# Notebook: nanobody replacements against the essential recombination function protein

The target is the essential recombination function protein; the sequence may be one domain of it.

Target sequence: MSNYKFKTTNIRGKQYVEVNERIKFFRQEEQYKNWGIHTEFPMLNEVECLCRASIVDSDGHTVAVGHAHEVRTASNINKTSYVENCETSAVGRALAMLGIGIDTSIASANEVETAIAQSEQPRDTKPSSPAKKAGNVKEEVSIMDKAVDYLKKSSDRSKAYDLVISKYGSELSEKQKAGLKKFVK

Starting nanobody, numbered sequentially along the chain: QVQLVESGGGLVQAGDSLTLSCAASGRTGSINSMGWFRQHPGKEREFVASIRRTPSLTYYADSVKGRFTISRDDVKNMVYLQMNSLKPEDTAVYYCAASWLLGGRLEDSDDNYWGQGTQVTVSS

Structure prediction before any mutation:
């Protein structure tokens, strides 16, 4: 068994693994030598994006999938980098499905920073672009609020609902899922 | 495991155009970003331009915006830098770089794959 030590970032006293650390491990391990990471954006416009990341084995079979949703105006970081943040989150989640870099948390450092930055909107805070990876942060926006907002803004609510459930399904109650489904109509 | 070979450098006059090419070989499917850095005599290497695989977002240093265009041909495993309206201050060794890491613009990192460099000289 590998004894790889993932670098971590301290965020509010907890240790989180950055997505690029998960990628470094994935690329170094012999078992993944000929595997791939593929990303696509089922929805991409000036307002928001959805990213689907797939881990593909040497035979071309998809063995893990991660999804992410980012809204351009949800934080100062997203105003310039929402597409990049979306891809990073989706890939981090796909790699977590393989058990990569989750000893401290399933959530990556990147996901935690994004959630905290979104909870600080709209305090008119304009942090510089590179300082957002490990900066001091405040309270998170709730998952339910993000999901409702996303569904309301989506042009294809049925597809958006499926992506939200894929992304947050394990963190949502059955009542919350039922509430979100009402927006599909 | 990835080899990068630059070509297309040379001596040109101010105002001329030049196209640099970078051929990637080996395990190119692992590459998420490719781009160009340049090093002026006696100075540290600086970012010029980079392009992501999907979506094909591009990034440029302020000093080259509007004059340089980066593009990518995934079938040929090539990246190109079209340099228009060249100035003497563009004189440098240009290095192709590739990264398997995620992010926005390509970072100057030892984790990158690097080419050998190609000289571009712009005389007035």
């Amino acid at each position: 068994m590998s004894n790889y030590k993932f670098k971590t970032t301290n965020i509010r006293g907890k240790q989180y693994v950055e997505v690029n650390e998960r990628i470094k491990f994935f690329r170094q391990e012999e078992q993944y030598k000929n595997w791939g990471i593929h990303t696509e954006f089922p929805m991409l416009n000036e307002v928001e994006c959805l990213c689907r990341a797939s881990i593909v084995d040497s035979d071309g079979h998809t063995v893990a999938v991660g999804h992410a949703h980012e809204v351009r105006t949800a934080s100062n970081i997203n105003k310039t980098s929402y597409v990049e943040n979306c891809e990073t989150s989706a890939v981090g989640r796909a790699l977590a499905m393989l058990g990569i870099g989750i000893d401290t948390s399933i959530a990556s450092a990147n996901e935690v920073e994004t959630a905290i930055a979104q909870s600080e909107q709209p305090r008119d805070t304009k942090p510089s672009s590179p300082a957002k990876k490990a900066g001091n942060v405040k309270e998170e926006v709730s998952i339910m609020d993000k999901a409702v907002d996303y569904l309301k803004k989506s042009s294809d609510r049925s597809k958006a609902y499926d992506l939200v459930i894929s992304k947050y399904g394990s963190e949502l109650s059955e009542k919350q899922k039922a509430g979100l489904k009402k927006f599909v109509k | 495991q990835v080899q990068l070979v630059e070509s297309g450098g040379g001596l040109v006059q101010a105002g001329d155009s030049l196209t640099l090419s970078c051929a990637a070989s080996g395990r190119t499917g692992s590459i998420n970003s490719m781009g160009w850095f340049r090093q002026h005599p006696g100075k540290e290497r600086e970012f010029v331009a980079s392009i992501r695989r999907t979506p094909s977002l591009t990034y440029y240093a302020d000093s080259v915006k509007g004059r340089f265009t980066i593009s990518r041909d995934d079938v040929k495993n090539m990246v190109y830098l079209q340099m228009n309206s060249l100035k003497p201050e563009d004189t440098a060794v240009y290095y192709c770089a590739a990264s398997w890491l995620l992010g926005g613009r390509l970072e100057d990192s030892d984790d990158n794959y690097w080419g050998q460099g190609t000289q571009v000289t712009v005389s007035s």

Every structure and every change in binding described here was computed by a model judging predicted interfaces, and none was measured.

## 1. Gly29Trp and Pro55Ile

This mutant changed two loops of the starting nanobody. Gly29, in CDR1, had no steady contact with the target. Pro55, in CDR2, packed on the target's Phe41, Leu44 and Val83. Together the replacements gave a large predicted gain, and both were carried into the parent sequence. Trp29 now lightly touched the target's Arg27, Lys33, Asn34 and Trp35, while Ile55 kept only light contact with the old proline's neighbors. The binder's unchanged Thr54 gained hydrogen bonds to the target's Thr39 and Glu87. A large aromatic side chain where glycine offered none may have helped, but the pair cannot be separated.

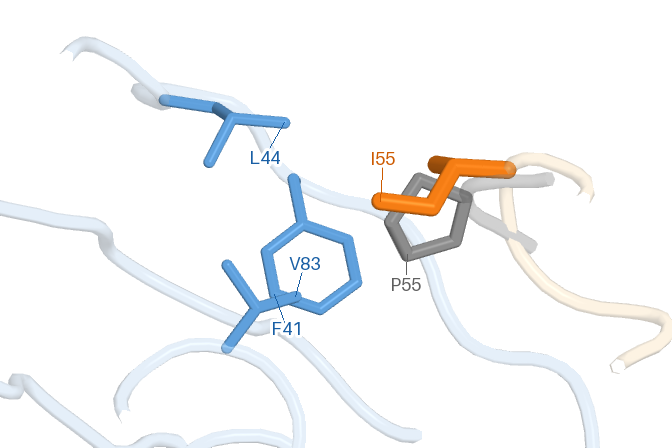
Close-up of Pro55Ile, with the old side chain gray, the new one orange and the target's Phe41, Leu44 and Val83 blue. Dashes in these pictures mark polar contacts in a single prediction; the text follows the consensus of the predictions, so the two can differ.

## 2. Arg27Tyr and Leu57Ala

The binder's Arg27, in CDR1, hydrogen-bonded to the backbone of the target's Arg27 and Lys33 and packed on Lys33, despite lying near the like charge of the target's Arg27. Leu57, in CDR2, packed on the target's Val83 and Glu84. This mutant is predicted to be severely damaging, so the parent sequence stood. The model could not place either new side chain reliably, so there are no new contacts to interpret. Alanine's smaller greasy surface is one plausible cause; the loss of arginine's charge is another.

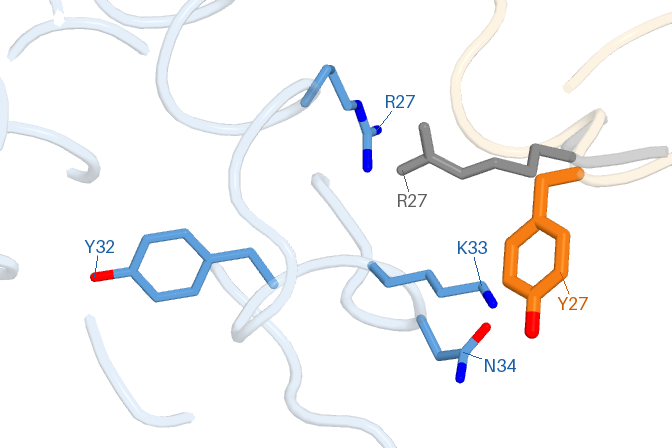
Close-up of Arg27Tyr, the variant laid onto the earlier design's pose, with the target's Arg27, Tyr32, Lys33 and Asn34.

## 3. Leu102Phe

Leu102 sits in CDR3. Its backbone hydrogen-bonded to the target's Asn20, and its side chain packed on Ile23, Glu87, Thr88 and Val91. The single replacement ranked worse, and leucine was kept. Phe102 still packed on the target's Ile23, Glu87 and Val91 and added Ile37 and Thr39, but the backbone bond to Asn20 was gone. Elsewhere, the binder's Asp111 lost its salt bridge with the target's Lys24, and Leu101 no longer packed on that lysine. The larger ring probably cost more around it than it gained.

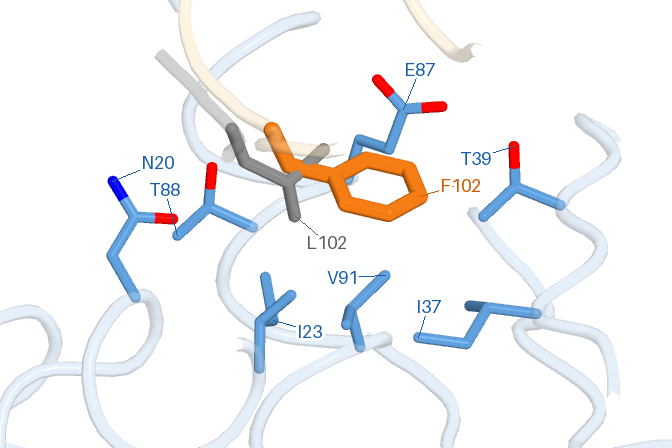
Close-up of Leu102Phe with the target's Asn20, Ile23, Ile37, Thr39, Glu87, Thr88 and Val91.

## 4. Trp29Leu and Thr54Ser

In the parent sequence, Trp29 lightly touched the target's Arg27, Lys33, Asn34 and Trp35. Thr54, in CDR2, hydrogen-bonded to the target's Thr39 and Glu87 and packed on Phe41 and Glu87. The double mutant ranked far worse, and neither replacement was kept. Leu29 made only light contact with the target's Gly36 and Ile37. Ser54 held its bond to Thr39 but lost Glu87 and Phe41. Both new side chains are smaller, which probably left less surface to bury, though the share owed to each is unknown.

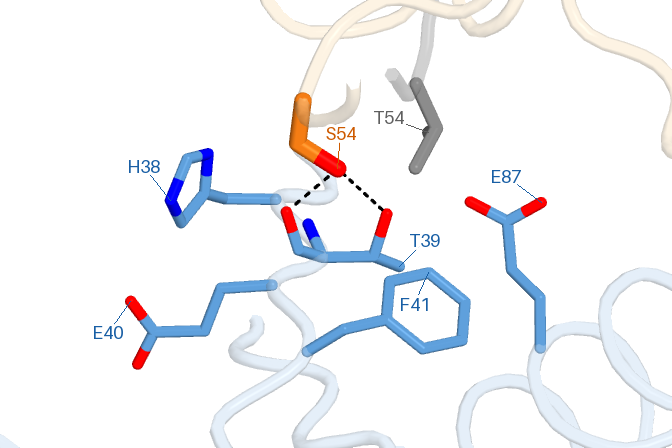
Close-up of Thr54Ser with the target's His38, Thr39, Glu40, Phe41 and Glu87.

## 5. Ser30Glu and Leu102Thr

Ser30, in CDR1, packed on the target's Arg27. Leu102 had its backbone bond to the target's Asn20 and its packing on Ile23, Glu87, Thr88 and Val91. With both replaced, the model predicted a large loss, and the parent sequence was unchanged. No dependable arrangement emerged for either new residue. Glu30 might have been expected to suit a nearby arginine, so charge alone does not account for the result. Threonine, smaller and more polar than leucine, was probably a poor match for the target's Ile23 and Val91.

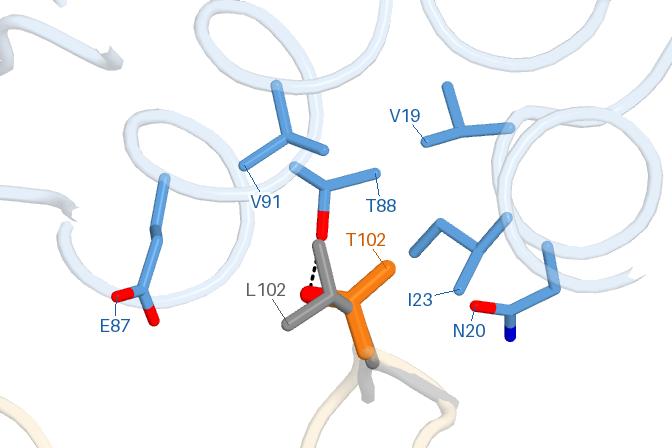
Close-up of Leu102Thr with the target's Val19, Asn20, Ile23, Glu87, Thr88 and Val91.

## 6. Leu101Ile and Gly103Arg

Both positions lie in CDR3. Leu101 packed on the target's Asn20, Ile23 and Lys24, and Gly103 lightly touched Glu84 and Thr88. The mutant is predicted to be strongly damaging and was dropped. Its modelled interface was too uncertain to assign contacts to Ile101 or Arg103. Arginine's bulk, placed where glycine had no side chain, may have been hard to fit, even with the target's acidic Glu84 nearby. The effect of isoleucine remains unresolved.

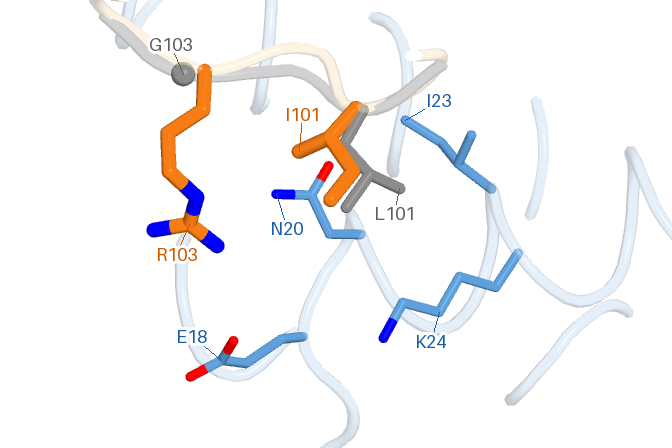
Close-up of Leu101Ile and Gly103Arg, the variant laid onto the earlier design's pose, with the target's Glu18, Asn20, Ile23 and Lys24.

## 7. Arg27Trp and Ile55Phe

Here the binder's Arg27, bonded to the backbone of the target's Arg27 and Lys33, was replaced together with Ile55, which lightly touched the target's Phe41, Leu44 and Val83. The pair ranked far worse than the parent sequence, which was retained. Neither aromatic residue could be placed with confidence. Tryptophan cannot supply arginine's positive charge, a likely handicap, but the contacts cannot show how much phenylalanine contributed.

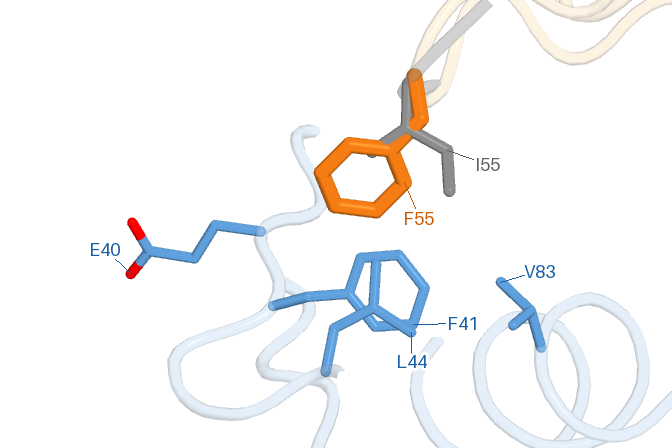
Close-up of Ile55Phe, the variant laid onto the earlier design's pose, with the target's Glu40, Phe41, Leu44 and Val83.

## 8. Arg27His and Leu101Phe

This mutant again replaced the binder's Arg27, with its backbone bonds and its packing on the target's Lys33, alongside Leu101, which packed on the target's Asn20, Ile23 and Lys24. It ranked worse, and the parent sequence was kept. The predicted pose shifted. His27 still packed on Lys33 but made no hydrogen bond, while Phe101 kept Asn20 and Lys24 and lost Ile23. Histidine is shorter than arginine, which may explain the missing bonds; the separate effect of phenylalanine is unclear.

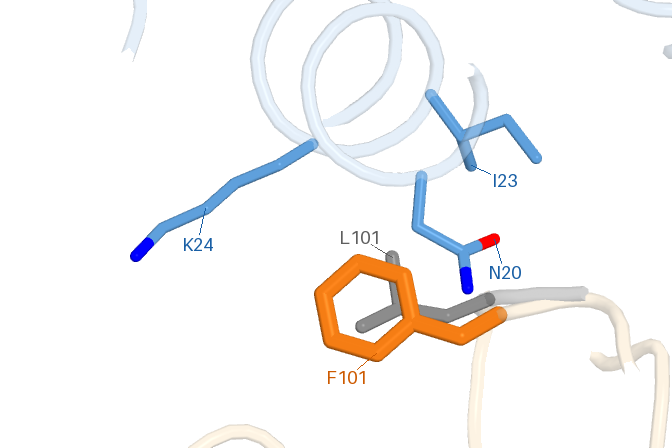
Close-up of Leu101Phe, the old binder laid onto the new pose, with the target's Asn20, Ile23 and Lys24.

## 9. Leu101Asn

Only Leu101 was replaced, giving up a side chain that packed on the target's Asn20, Ile23 and Lys24. The result was a predicted loss, and leucine stayed. Asn101 packed on the target's Asn20 alone. A likely reason is that the short, polar side chain offers little greasy surface to Ile23 or to the carbon chain of Lys24.

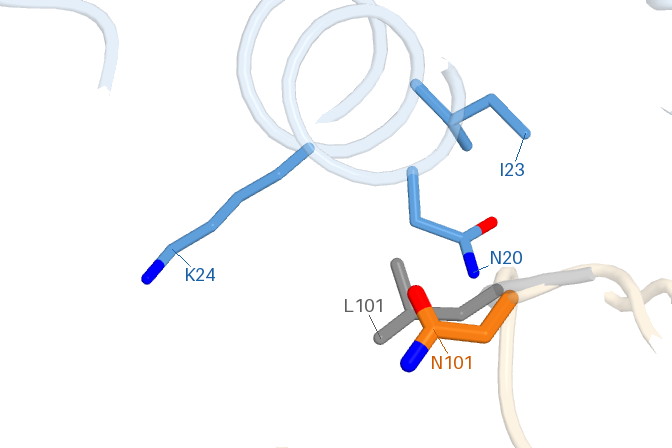
Close-up of Leu101Asn with the target's Asn20, Ile23 and Lys24.

## 10. Leu57Phe and Asp111Leu

Leu57 packed on the target's Val83 and Glu84. Asp111, in CDR3, formed a salt bridge with the target's Lys24. Replacing both is predicted to be severely damaging, so the parent sequence carried on. The model offered no convincing position for either new side chain. Leucine has no charge with which to answer Lys24, which probably hurt, but Phe57 may share the blame.

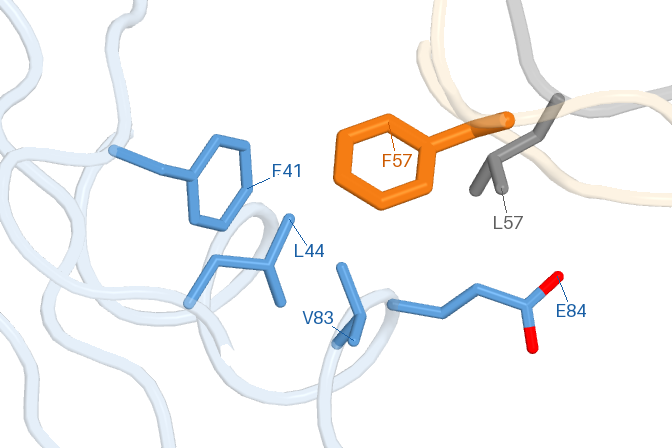
Close-up of Leu57Phe with the target's Phe41, Leu44, Val83 and Glu84.

## 11. Leu101Asn and Leu102Phe

This mutant joined replacements already tried singly. Leu101 packed on the target's Asn20, Ile23 and Lys24; Leu102 paired its backbone bond to Asn20 with packing on Ile23, Glu87, Thr88 and Val91. The combination ranked far worse, and both leucines remained. Asn101 made only light contact with the target's Asn20 and Ile23. Phe102 packed on Ile23, Ile37, Thr39, Glu87 and Val91, again without the backbone bond. The binder's Thr54 also stopped packing on Glu87. The separate losses seem to have compounded.

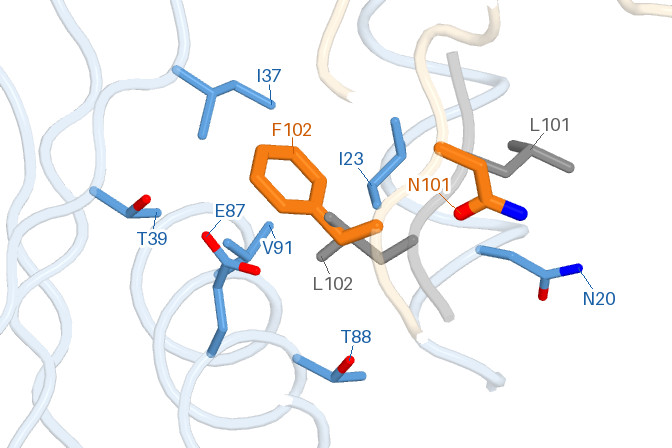
Close-up of Leu102Phe and Leu101Asn with the target's Asn20, Ile23, Ile37, Thr39, Glu87, Thr88 and Val91.

## 12. Ile55Tyr and Leu57Ile

Ile55 lightly touched the target's Phe41, Leu44 and Val83, and Leu57 packed on Val83 and Glu84. The double replacement brought a large predicted loss and was not kept. Tyr55 packed on the target's Phe41 and Leu44, but Ile57 had only light contact with Val83 and Glu84, and the binder's Thr54 lost its hydrogen bond to Thr39. Tyrosine's bulk may have disturbed its neighbor Thr54, though the pairing leaves this uncertain.

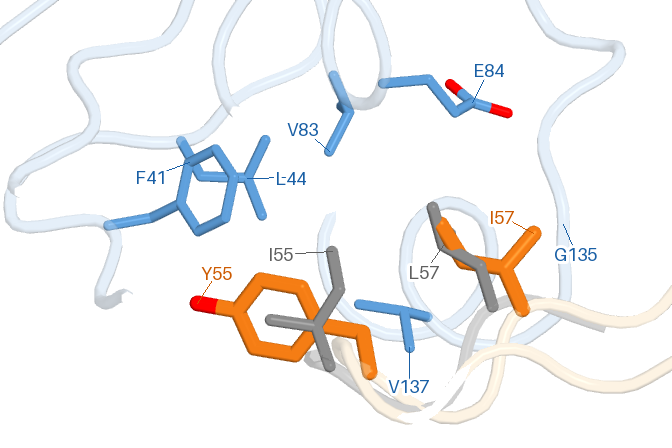
Close-up of Ile55Tyr and Leu57Ile with the target's Phe41, Leu44, Val83, Glu84, Gly135 and Val137.

## 13. Arg27Thr and Leu101Phe

The binder's Arg27, with its bonds to the backbone of the target's Arg27 and Lys33, was exchanged along with Leu101, which packed on Asn20, Ile23 and Lys24. This mutant ranked worse, leaving the parent sequence in place. Thr27 found no steady contact with the target. Phe101 packed on Asn20 and Lys24 but not Ile23. Threonine is probably too short to replace arginine's reach, while the part played by Phe101 cannot be isolated.

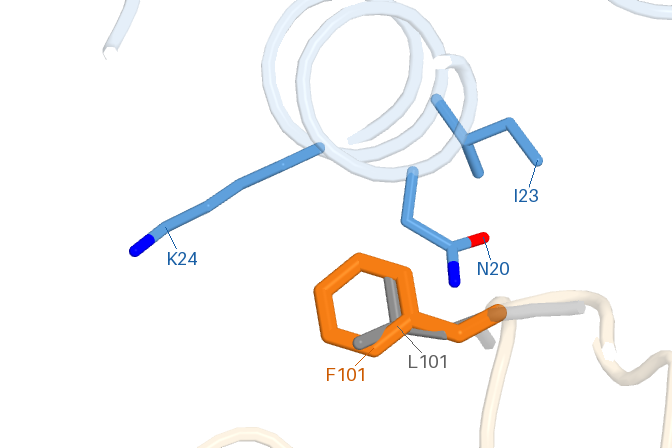
Close-up of Leu101Phe with the target's Asn20, Ile23 and Lys24.

## 14. Leu101Tyr

Leu101 was replaced alone, with Arg27 left intact. The leucine had packed on the target's Asn20, Ile23 and Lys24. The replacement is predicted to be advantageous, and Tyr101 entered the parent sequence. It packed on Asn20 and Lys24 but gave up Ile23, so the contacts do not explain the gain. Tyrosine's mix of aromatic surface and polarity may suit these polar neighbors.

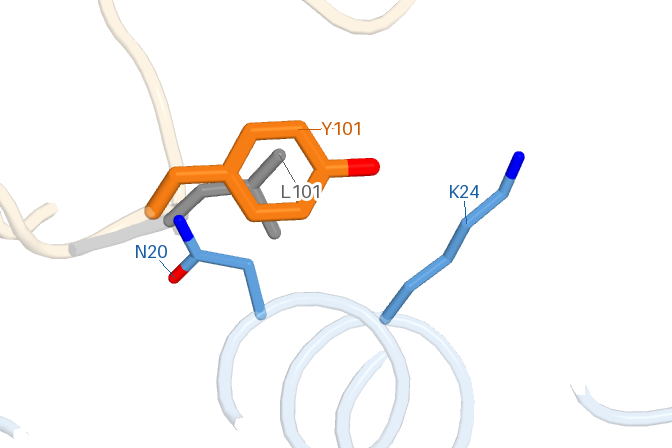
Close-up of Leu101Tyr, the old binder laid onto the new pose, with the target's Asn20 and Lys24.

## 15. Tyr101Arg and Gly103Asn

Tyr101 packed on the target's Asn20 and Lys24, and Gly103 lightly touched Glu84 and Thr88. The double mutant ranked far worse, so tyrosine and glycine stayed. The pose shifted: Arg101 packed only on Asn20, and Asn103 hydrogen-bonded to the same residue. The binder's Trp100 moved onto Asn20 and Ile23, leaving the target's Arg27 and Gln28, and Leu102 lost Glu87. Arginine's positive charge near Lys24 was probably unfavorable; the new bond from Asn103 did not make up the loss.

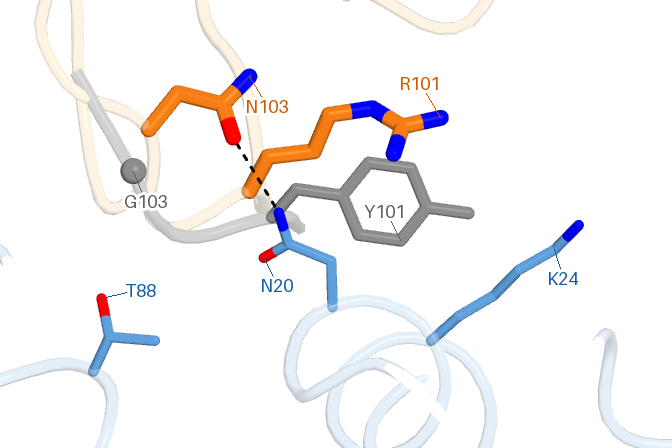
Close-up of Tyr101Arg and Gly103Asn with the target's Asn20, Lys24 and Thr88.

## 16. Ile55Leu and Leu102Phe

By now Ile55 packed on the target's Leu44. Leu102 kept its backbone bond to Asn20 and packed on Ile23, Glu87 and Val91. Replacing both gave a predicted gain, and both joined the parent sequence. Leu55 packed on Phe41 as well as Leu44. Phe102 added Ile37 while holding Ile23, Glu87 and Val91, though the backbone bond to Asn20 was lost. The binder's Tyr101 also packed on Ile23, and Tyr59 on Glu84. Greater greasy contact is a likely reason. Phe102 had ranked worse beside Leu101 and Ile55; whether Tyr101, Leu55 or both made the difference is unresolved.

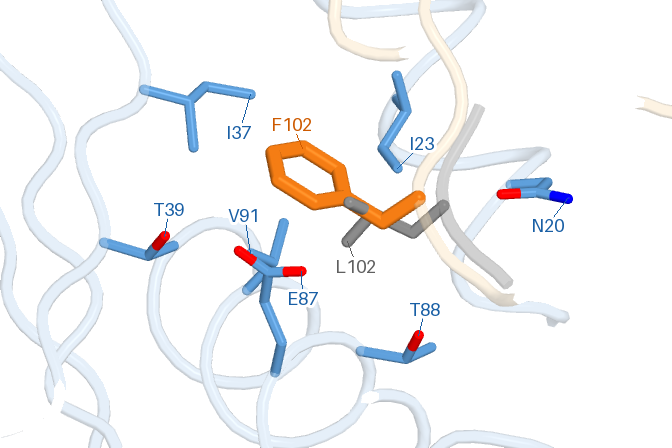
Close-up of Leu102Phe with the target's Asn20, Ile23, Ile37, Thr39, Glu87, Thr88 and Val91.

## 17. Arg27Gln and Trp29Tyr

The binder's Arg27 hydrogen-bonded to the backbone of the target's Lys33 and packed on that residue. Trp29 also bonded to the backbone of Lys33 and packed on Asn34. The pair ranked worse, and the parent sequence was retained. Gln27 only lightly touched Lys33 and Asn34, while Tyr29 packed on and hydrogen-bonded to Asn34. Glutamine's shorter, uncharged side chain may have weakened the hold on this loop, though Tyr29 could also have contributed.

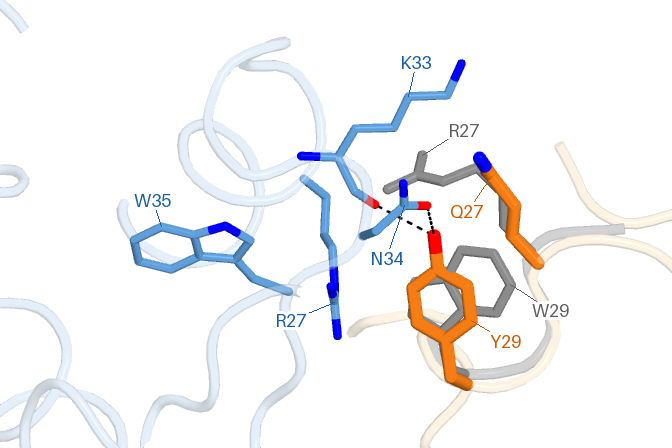
Close-up of Trp29Tyr and Arg27Gln with the target's Arg27, Lys33, Asn34 and Trp35.

## The best design and what this target wants

The overall best was the mutant carrying Trp29, Leu55, Tyr101 and Phe102, predicted to rank far better than the starting nanobody.

Best sequence: QVQLVESGGGLVQAGDSLTLSCAASGRTWSINSMGWFRQHPGKEREFVASIRRTLSLTYYADSVKGRFTISRDDVKNMVYLQMNSLKPEDTAVYYCAASWYFGGRLEDSDDNYWGQGTQVTVSS

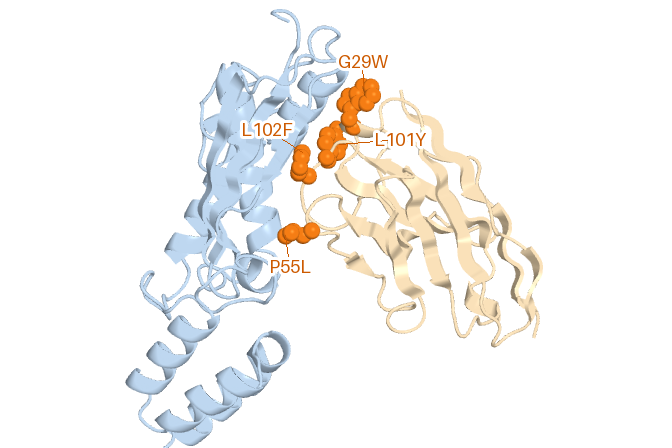
The whole final complex, target pale blue and binder pale orange, with the side chains that differ from the start as orange spheres.

The predictions favor a greasy CDR3 contact flanked by polar and charged ones. At 102, a large hydrophobic side chain suits the target's Ile23, Ile37 and Val91; phenylalanine ranked well only alongside Tyr101 and Leu55, and threonine appeared in a poor pair. At 101, tyrosine is the best supported choice, having been tested alone. Asparagine lost on its own, and arginine risks repulsion from Lys24.

In CDR1, the predictions favor keeping Arg27 against the target's Lys33 loop, since every mutant lacking it ranked worse, always with a second replacement. Tryptophan at 29 accompanied a large gain, while leucine and tyrosine there appeared in losing pairs.

In CDR2, a mid-sized aliphatic residue at 55 is favored over bulky aromatics, and leucine at 57 over alanine, phenylalanine or isoleucine, though none of these was tested alone. Thr54 is worth keeping for its bonds to the target's Thr39 and Glu87. So are Gly103 and Asp111, the latter for its salt bridge with Lys24, but evidence for all three comes only from paired replacements.